# Designing a minibinder for a PRC-barrel protein

The target is a PRC-barrel domain-containing protein from Eubacteriales.

Target sequence: MTCDVHLTRVLGLPAVLRGRSQGHVERAVLENDGHALRGLIVRRGFGGAKWVSRDSIALLGDVSVILRACPTHLPRKTDFRLRTVKDTRGLTLGCVTDVLISADNLLVSELEVSLGLIDDFRDGRRRIRHFSASPDGDVLVPEGEILLEGRETQ

Starting binder: NEEEKEEELKDVLYDLDFLYKQFSEKKGSKKALLRQFRRIQRKVKKMGFSEEQIKKINERISSYEKAIQ

Folding the sequences together gives this model.
Amino acid sequence: MTCDVHLTRVLGLPAVLRGRSQGHVERAVLENDGHALRGLIVRRGFGGAKWVSRDSIALLGDVSVILRACPTHLPRKTDFRLRTVKDTRGLTLGCVTDVLISADNLLVSELEVSLGLIDDFRDGRRRIRHFSASPDGDVLVPEGEILLEGRETQ
Amino acid sequence: NEEEKEEELKDVLYDLDFLYKQFSEKKGSKKALLRQFRRIQRKVKKMGFSEEQIKKINERISSYEKAIQ
């Protein structure tokens, strides 16, 4: 049975190695194509941030992240983030608010997207499965992945 | 080898003890703890442990489940 993990719910969880906390998850970092977890940035108290690669994650758990190995030094360029959702013409549709990861293989299964506060309140946030990511963090969705009923021209 | 597997067993038990400590310190819900216990049980079936070692893991989880009733 495949289990999806919400990356926003991983934030703040302890990263645990052999029963000992290695710090708490400060941020999750995706691969630059936006389709897999690359690793986690973990911080221990007032110390510097450390890196947990995807290969060092034994379980993205509900109470803790279980590690296979000690965190390492941060790699360079961990600032990639999925941010803005756009249609095929470049029109901004909304923003990424969460990322769902399959616990079995740490691949992105869905993105949670907000089309705006009023839309969120009325219809809830949207889930998308098919997208591509630009180097700037723009999420490009194919026609029909997000239905925009009553969308105004321009 | 058997010694390496025994060390892996200890690691799993230590992780379980940490999870229970998190709950006892009110850093997680009962539902979340129980769900993570189930996920650990599924994972350990794939880690090559003996039946006796899996029994030890399940017994530790069961004792914690009883404690959170």

All structures and binding outcomes here are computational predictions, and none has been measured.

## Trial 1: K43L

K43, in the binder's second helix, rests against the target's A58. What's the verdict on K43L?

Result: Favourable, with better predicted binding than the starting design. L43 only grazes the target's A58 and L59, but leucine may suit these nonpolar neighbours better than a charged lysine. This design becomes the reference.

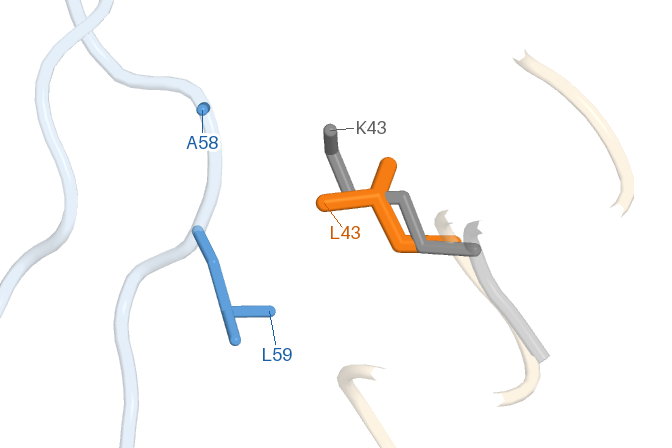
K43L beside the target's A58 and L59, with the old side chain gray, the new one orange and target residues blue. Here and below, any dashes link polar atoms that lie close in one sampled model; some don't hold up in repeat predictions, and the text doesn't count them.

## Trial 2: R39K and R42K

Binder R39 touches the target's L59, hydrogen-bonds to the L60 backbone and forms a salt bridge with D62; binder R42 brushes the target's M1. Are R39K and R42K together favourable or unfavourable?

Result: Favourable, the prediction says. K39 keeps the L59 contact and salt bridge but loses the hydrogen bond, while K42 makes no lasting contact. Lysine seems sufficient to pair with D62, though the gain cannot be assigned to either replacement. Both join the reference.

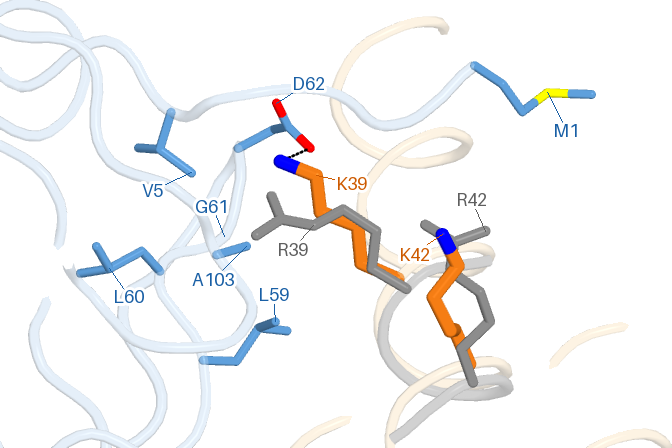
R39K and R42K, with target residues including M1, L59, L60 and D62.

## Trial 3: F23Y and K31T

Neither F23, in the binder's first helix, nor K31, in its second, holds a contact with the target. Which way do F23Y and K31T shift affinity?

Result: Upward; predicted affinity rises. Neither new residue engages the target, and some packing elsewhere is lost, so the contacts don't explain the gain. Both replacements are carried forward.

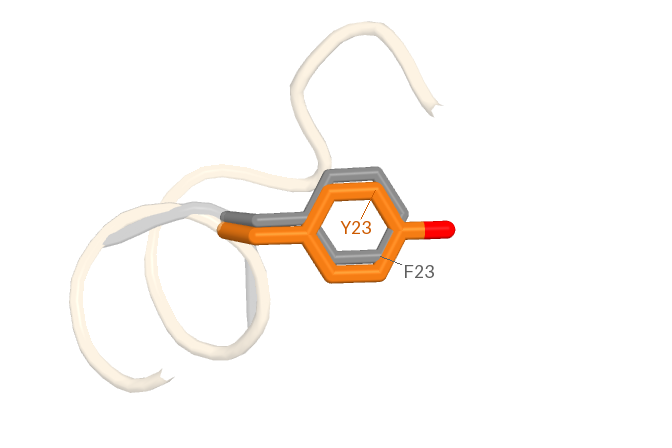
F23Y, with no target residue near enough to draw.

## Trial 4: A32L and L33F

Binder A32 lightly touches the target's D62 and V63, and binder L33 grazes V63. How do A32L and L33F affect the bound state?

Result: Its predicted stability is about the same. L32 now sits against both loop residues and F33 against V63, while binder Q36 loses the target's L59. Extra bulk fits here without apparent benefit, and the reference stays.

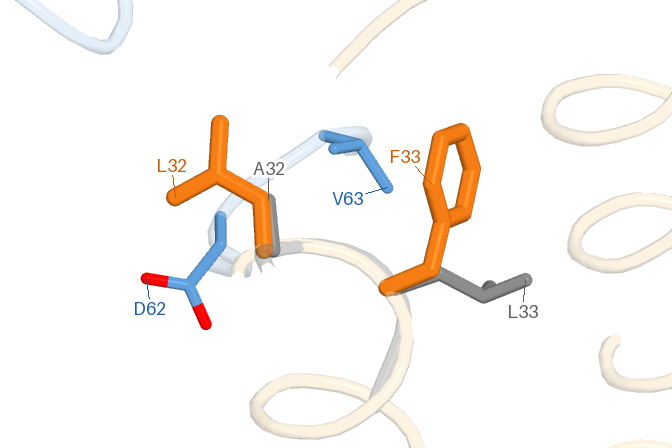
A32L and L33F beside the target's D62 and V63.

## Trial 5: D11E and L33Y

Binder D11 lies against the target's R18 in a salt bridge, and binder L33 just reaches the target's V63. What's the verdict on D11E with L33Y?

Result: Neutral, with predicted binding essentially unchanged. E11 preserves the salt bridge and Y33 leans on V63. The arginine appears to accept either acidic side chain. Neither replacement is kept.

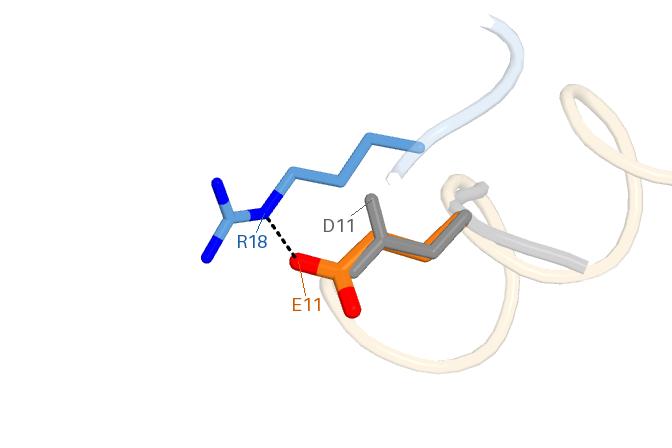
D11E with the target's R18.

## Trial 6: L19S and Q22Y

In the binder's first helix, L19 skims the target's V63 and S64, and Q22 hydrogen-bonds to the V63 backbone. Are L19S and Q22Y favourable or unfavourable?

Result: Neither; the pair looks neutral in the model. S19 remains a marginal contact, and Y22 trades the hydrogen bond for packing against the target's P14 and V63, possibly an even exchange. The reference holds.

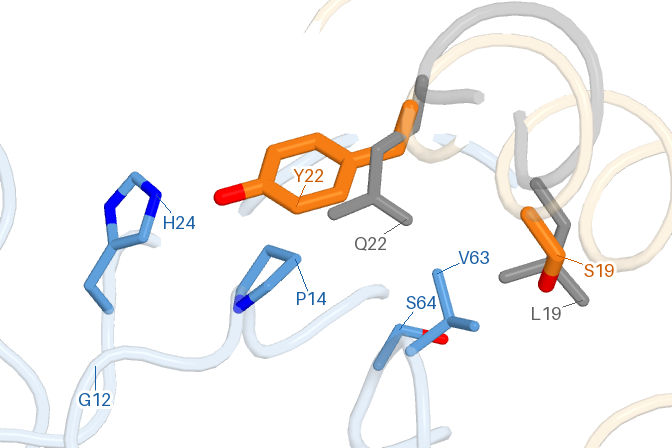
L19S and Q22Y, with target residues including P14, V63 and S64.

## Trial 7: D15Q and F18Q

Binder D15 hydrogen-bonds to the backbone of the target's R18 and G19 and touches I66. Binder F18 covers the target's P14, V16, G19 and S21. Which way do D15Q and F18Q move affinity?

Result: Downward; predicted affinity drops sharply. The binder adopts a different pose, with Q15 against the target's G61–S64 loop and Q18 on V63. Losing the ring from a largely nonpolar patch is a plausible cause, but this pair cannot establish that. Both are discarded.

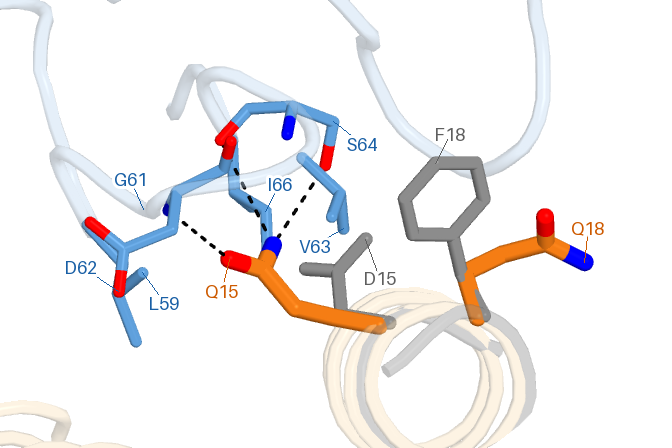
D15Q and F18Q near the target's G61–S64 loop, with the old binder laid onto the new pose.

## Trial 8: Q22H

Binder Q22 makes its hydrogen bond to the backbone of the target's V63. What is the impact of Q22H on the bound state?

Result: The modelled bound state is about as stable as before. H22 gives up the bond and settles against the target's P14. As with tyrosine, this suggests the bond is replaceable. The reference keeps Q22.

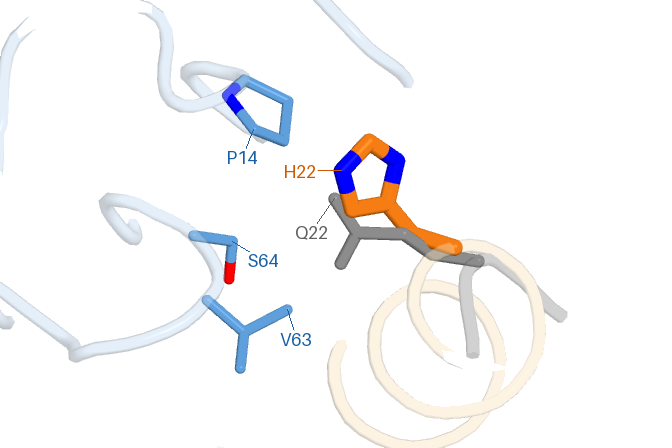
Q22H with the target's P14, V63 and S64.

## Trial 9: D11P and Q22P

Binder D11 pairs with the target's R18, and binder Q22 bonds to the target's V63 backbone. What's the verdict on D11P with Q22P?

Result: Unfavourable, with weaker predicted binding. P11 still touches R18 but cannot form a salt bridge, and P22 loses hold of the target. Proline also lacks the backbone NH that a helix relies on, so the first helix may be strained. Neither is adopted.

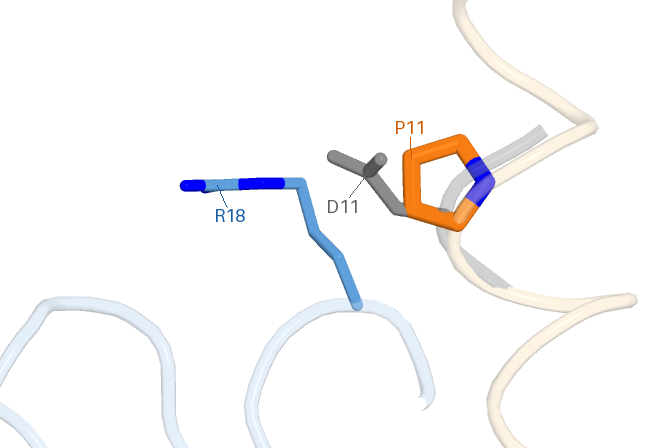
D11P beside the target's R18.

## Trial 10: F18K and L33N

Binder F18 lies across the target's P14, V16, G19 and S21, while binder L33 brushes the target's V63. Are F18K and L33N favourable or unfavourable?

Result: Strongly unfavourable in the prediction. No reliable binding pose emerges, so new contacts cannot be read. Lysine probably suits the ring's nonpolar patch poorly, though asparagine could also unsettle the second helix. The reference stands.

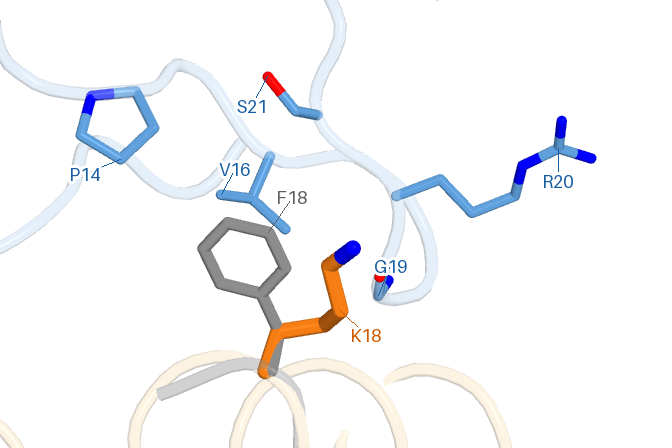
F18K laid onto the earlier design's pose, near the target's P14, V16, G19 and S21.

## Trial 11: D15Q and Q22S

Binder D15 bonds to the backbone of the target's R18 and G19 and contacts I66; binder Q22 bonds to the target's V63. Which way do D15Q and Q22S shift affinity?

Result: Neither direction; predicted affinity stays about level. Q15 finds the target's V16 backbone instead and touches V16 and I66, while S22 makes no stable contact. Since D15Q is tolerated here, F18Q becomes the likelier culprit in trial 7. The reference is unchanged.

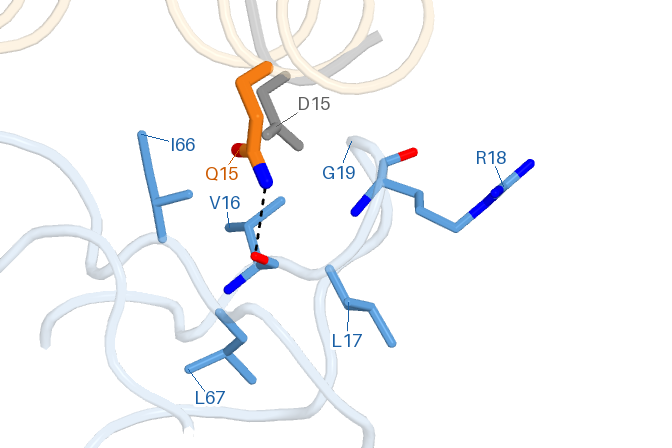
D15Q with target residues including V16, R18, G19 and I66.

## Trial 12: A32L and R35N

Binder A32 grazes the target's D62 and V63, and binder R35 lies against D62 in a salt bridge. How do A32L and R35N affect the bound state?

Result: Its computed stability hardly changes. L32 contacts D62, while N35 only brushes it. The lost salt bridge may matter little because binder K39 still offers a positive charge, or L32 may compensate. Neither replacement is retained.

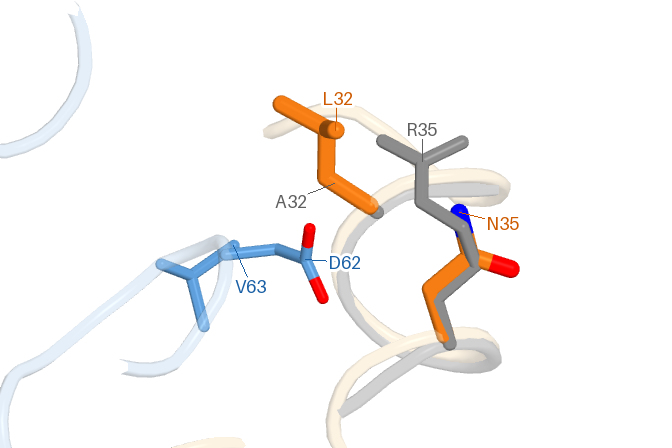
A32L and R35N near the target's D62 and V63.

## Trial 13: F18L

Binder F18 spans the target's P14, V16, G19 and S21. What's the verdict on F18L?

Result: Unfavourable, with far weaker predicted binding. The pose shifts and L18 has no lasting contact with the target. Other contacts from the first helix go too, including Y14 with the target's R18. This single replacement suggests that hydrophobicity is not enough: the patch seems to need a broad, flat ring. F18 stays.

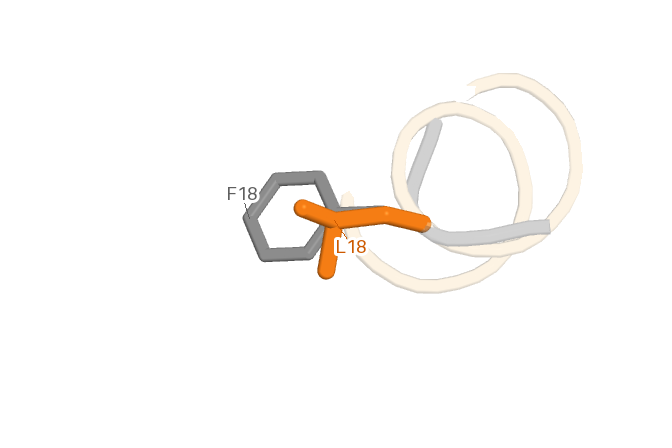
F18L with the old binder laid onto the new pose and no target residue near enough to draw.

## Trial 14: Q36A and L43Q

Binder Q36 touches the target's L59, G61 and V63, and hydrogen-bonds to the D62–S64 backbone and the S64 side chain. Binder L43 rests on the target's A58. Are Q36A and L43Q favourable or unfavourable?

Result: Very unfavourable, according to the model. The pose shifts, A36 merely grazes L59, and Q43 bonds to the A58 backbone. Alanine cannot reproduce glutamine's hydrogen bonds, a likely cause, although losing the leucine gained in trial 1 may contribute. Both are dropped.

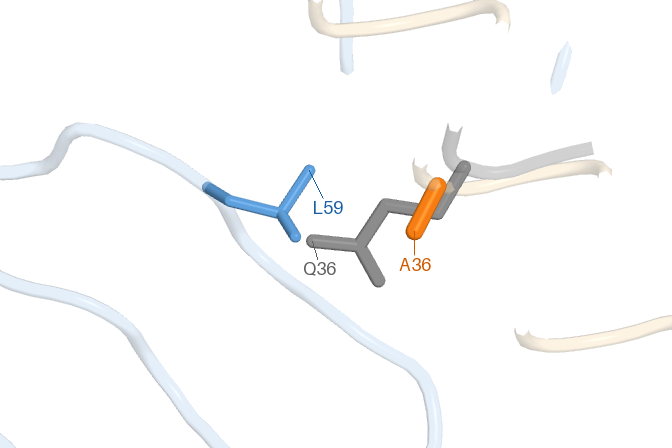
Q36A near the target's L59, with the old binder laid onto the new pose.

## Trial 15: Q36W and K39W

Binder Q36 bonds into the target's D62–S64 stretch, and binder K39 touches the target's L59 and pairs with D62. Which way do Q36W and K39W move affinity?

Result: Steeply downward, by prediction. The model finds no trustworthy pose. Tryptophans a helical turn apart probably crowd the loop while removing hydrogen bonds and a salt bridge, but their effects cannot be separated. The reference remains.

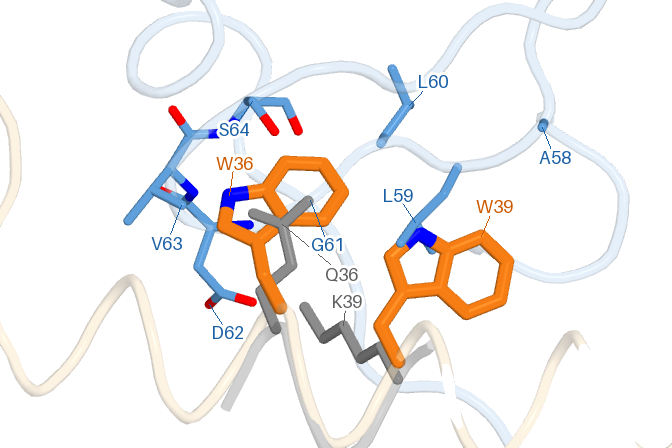
Q36W and K39W laid onto the earlier design's pose, beside the target's A58–S64 segment.

## Trial 16: F18E and Q36L

Binder F18 covers the patch around the target's P14 and V16, and binder Q36 bonds to the target's D62–S64 stretch. What do F18E and Q36L do to the bound state?

Result: It is predicted to be severely destabilised, and no dependable pose is found. Glutamate brings charge to a mostly nonpolar site, while leucine's side chain cannot hydrogen-bond to the loop. Either might suffice, and neither is kept.

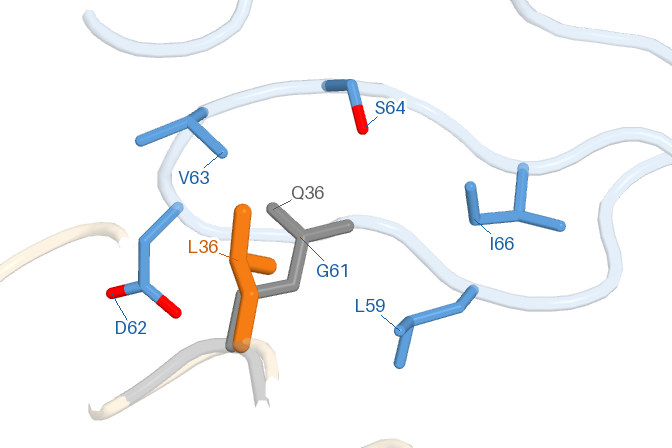
Q36L laid onto the earlier design's pose, with target residues including G61, D62, V63 and S64.

## What the target wants

The best design is the reference from trial 3, carrying F23Y, K31T, R39K, R42K and K43L. Its predicted binding is far better than the starting design's, and its interface is modelled with confidence.

Final binder: NEEEKEEELKDVLYDLDFLYKQYSEKKGSKTALLRQFRKIQKLVKKMGFSEEQIKKINERISSYEKAIQ

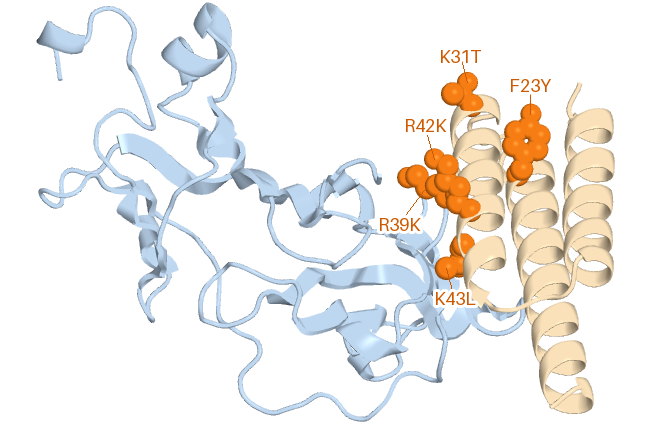
The final complex, with the target pale blue, the binder pale orange and side chains that differ from the start as orange spheres.

The predictions favour an anchor on each binder helix. Position 18 wants phenylalanine over the target's P14, V16, G19 and S21; even leucine falls far short. Position 36 appears to want glutamine, whose amide can donate and accept hydrogen bonds at the target's D62–S64 loop, although it is never replaced alone.

Around these anchors, the models favour leucine at binder position 43 near the target's A58, lysine at 39 facing D62, either acid at 11 facing R18, and a hydrogen-bonding side chain at 15. Binder positions 19, 22, 32, 33 and 35 tolerate some variation without predicted gain. The predictions argue against losing either anchor, crowding the target's loop with tryptophans and putting prolines in the binder's first helix.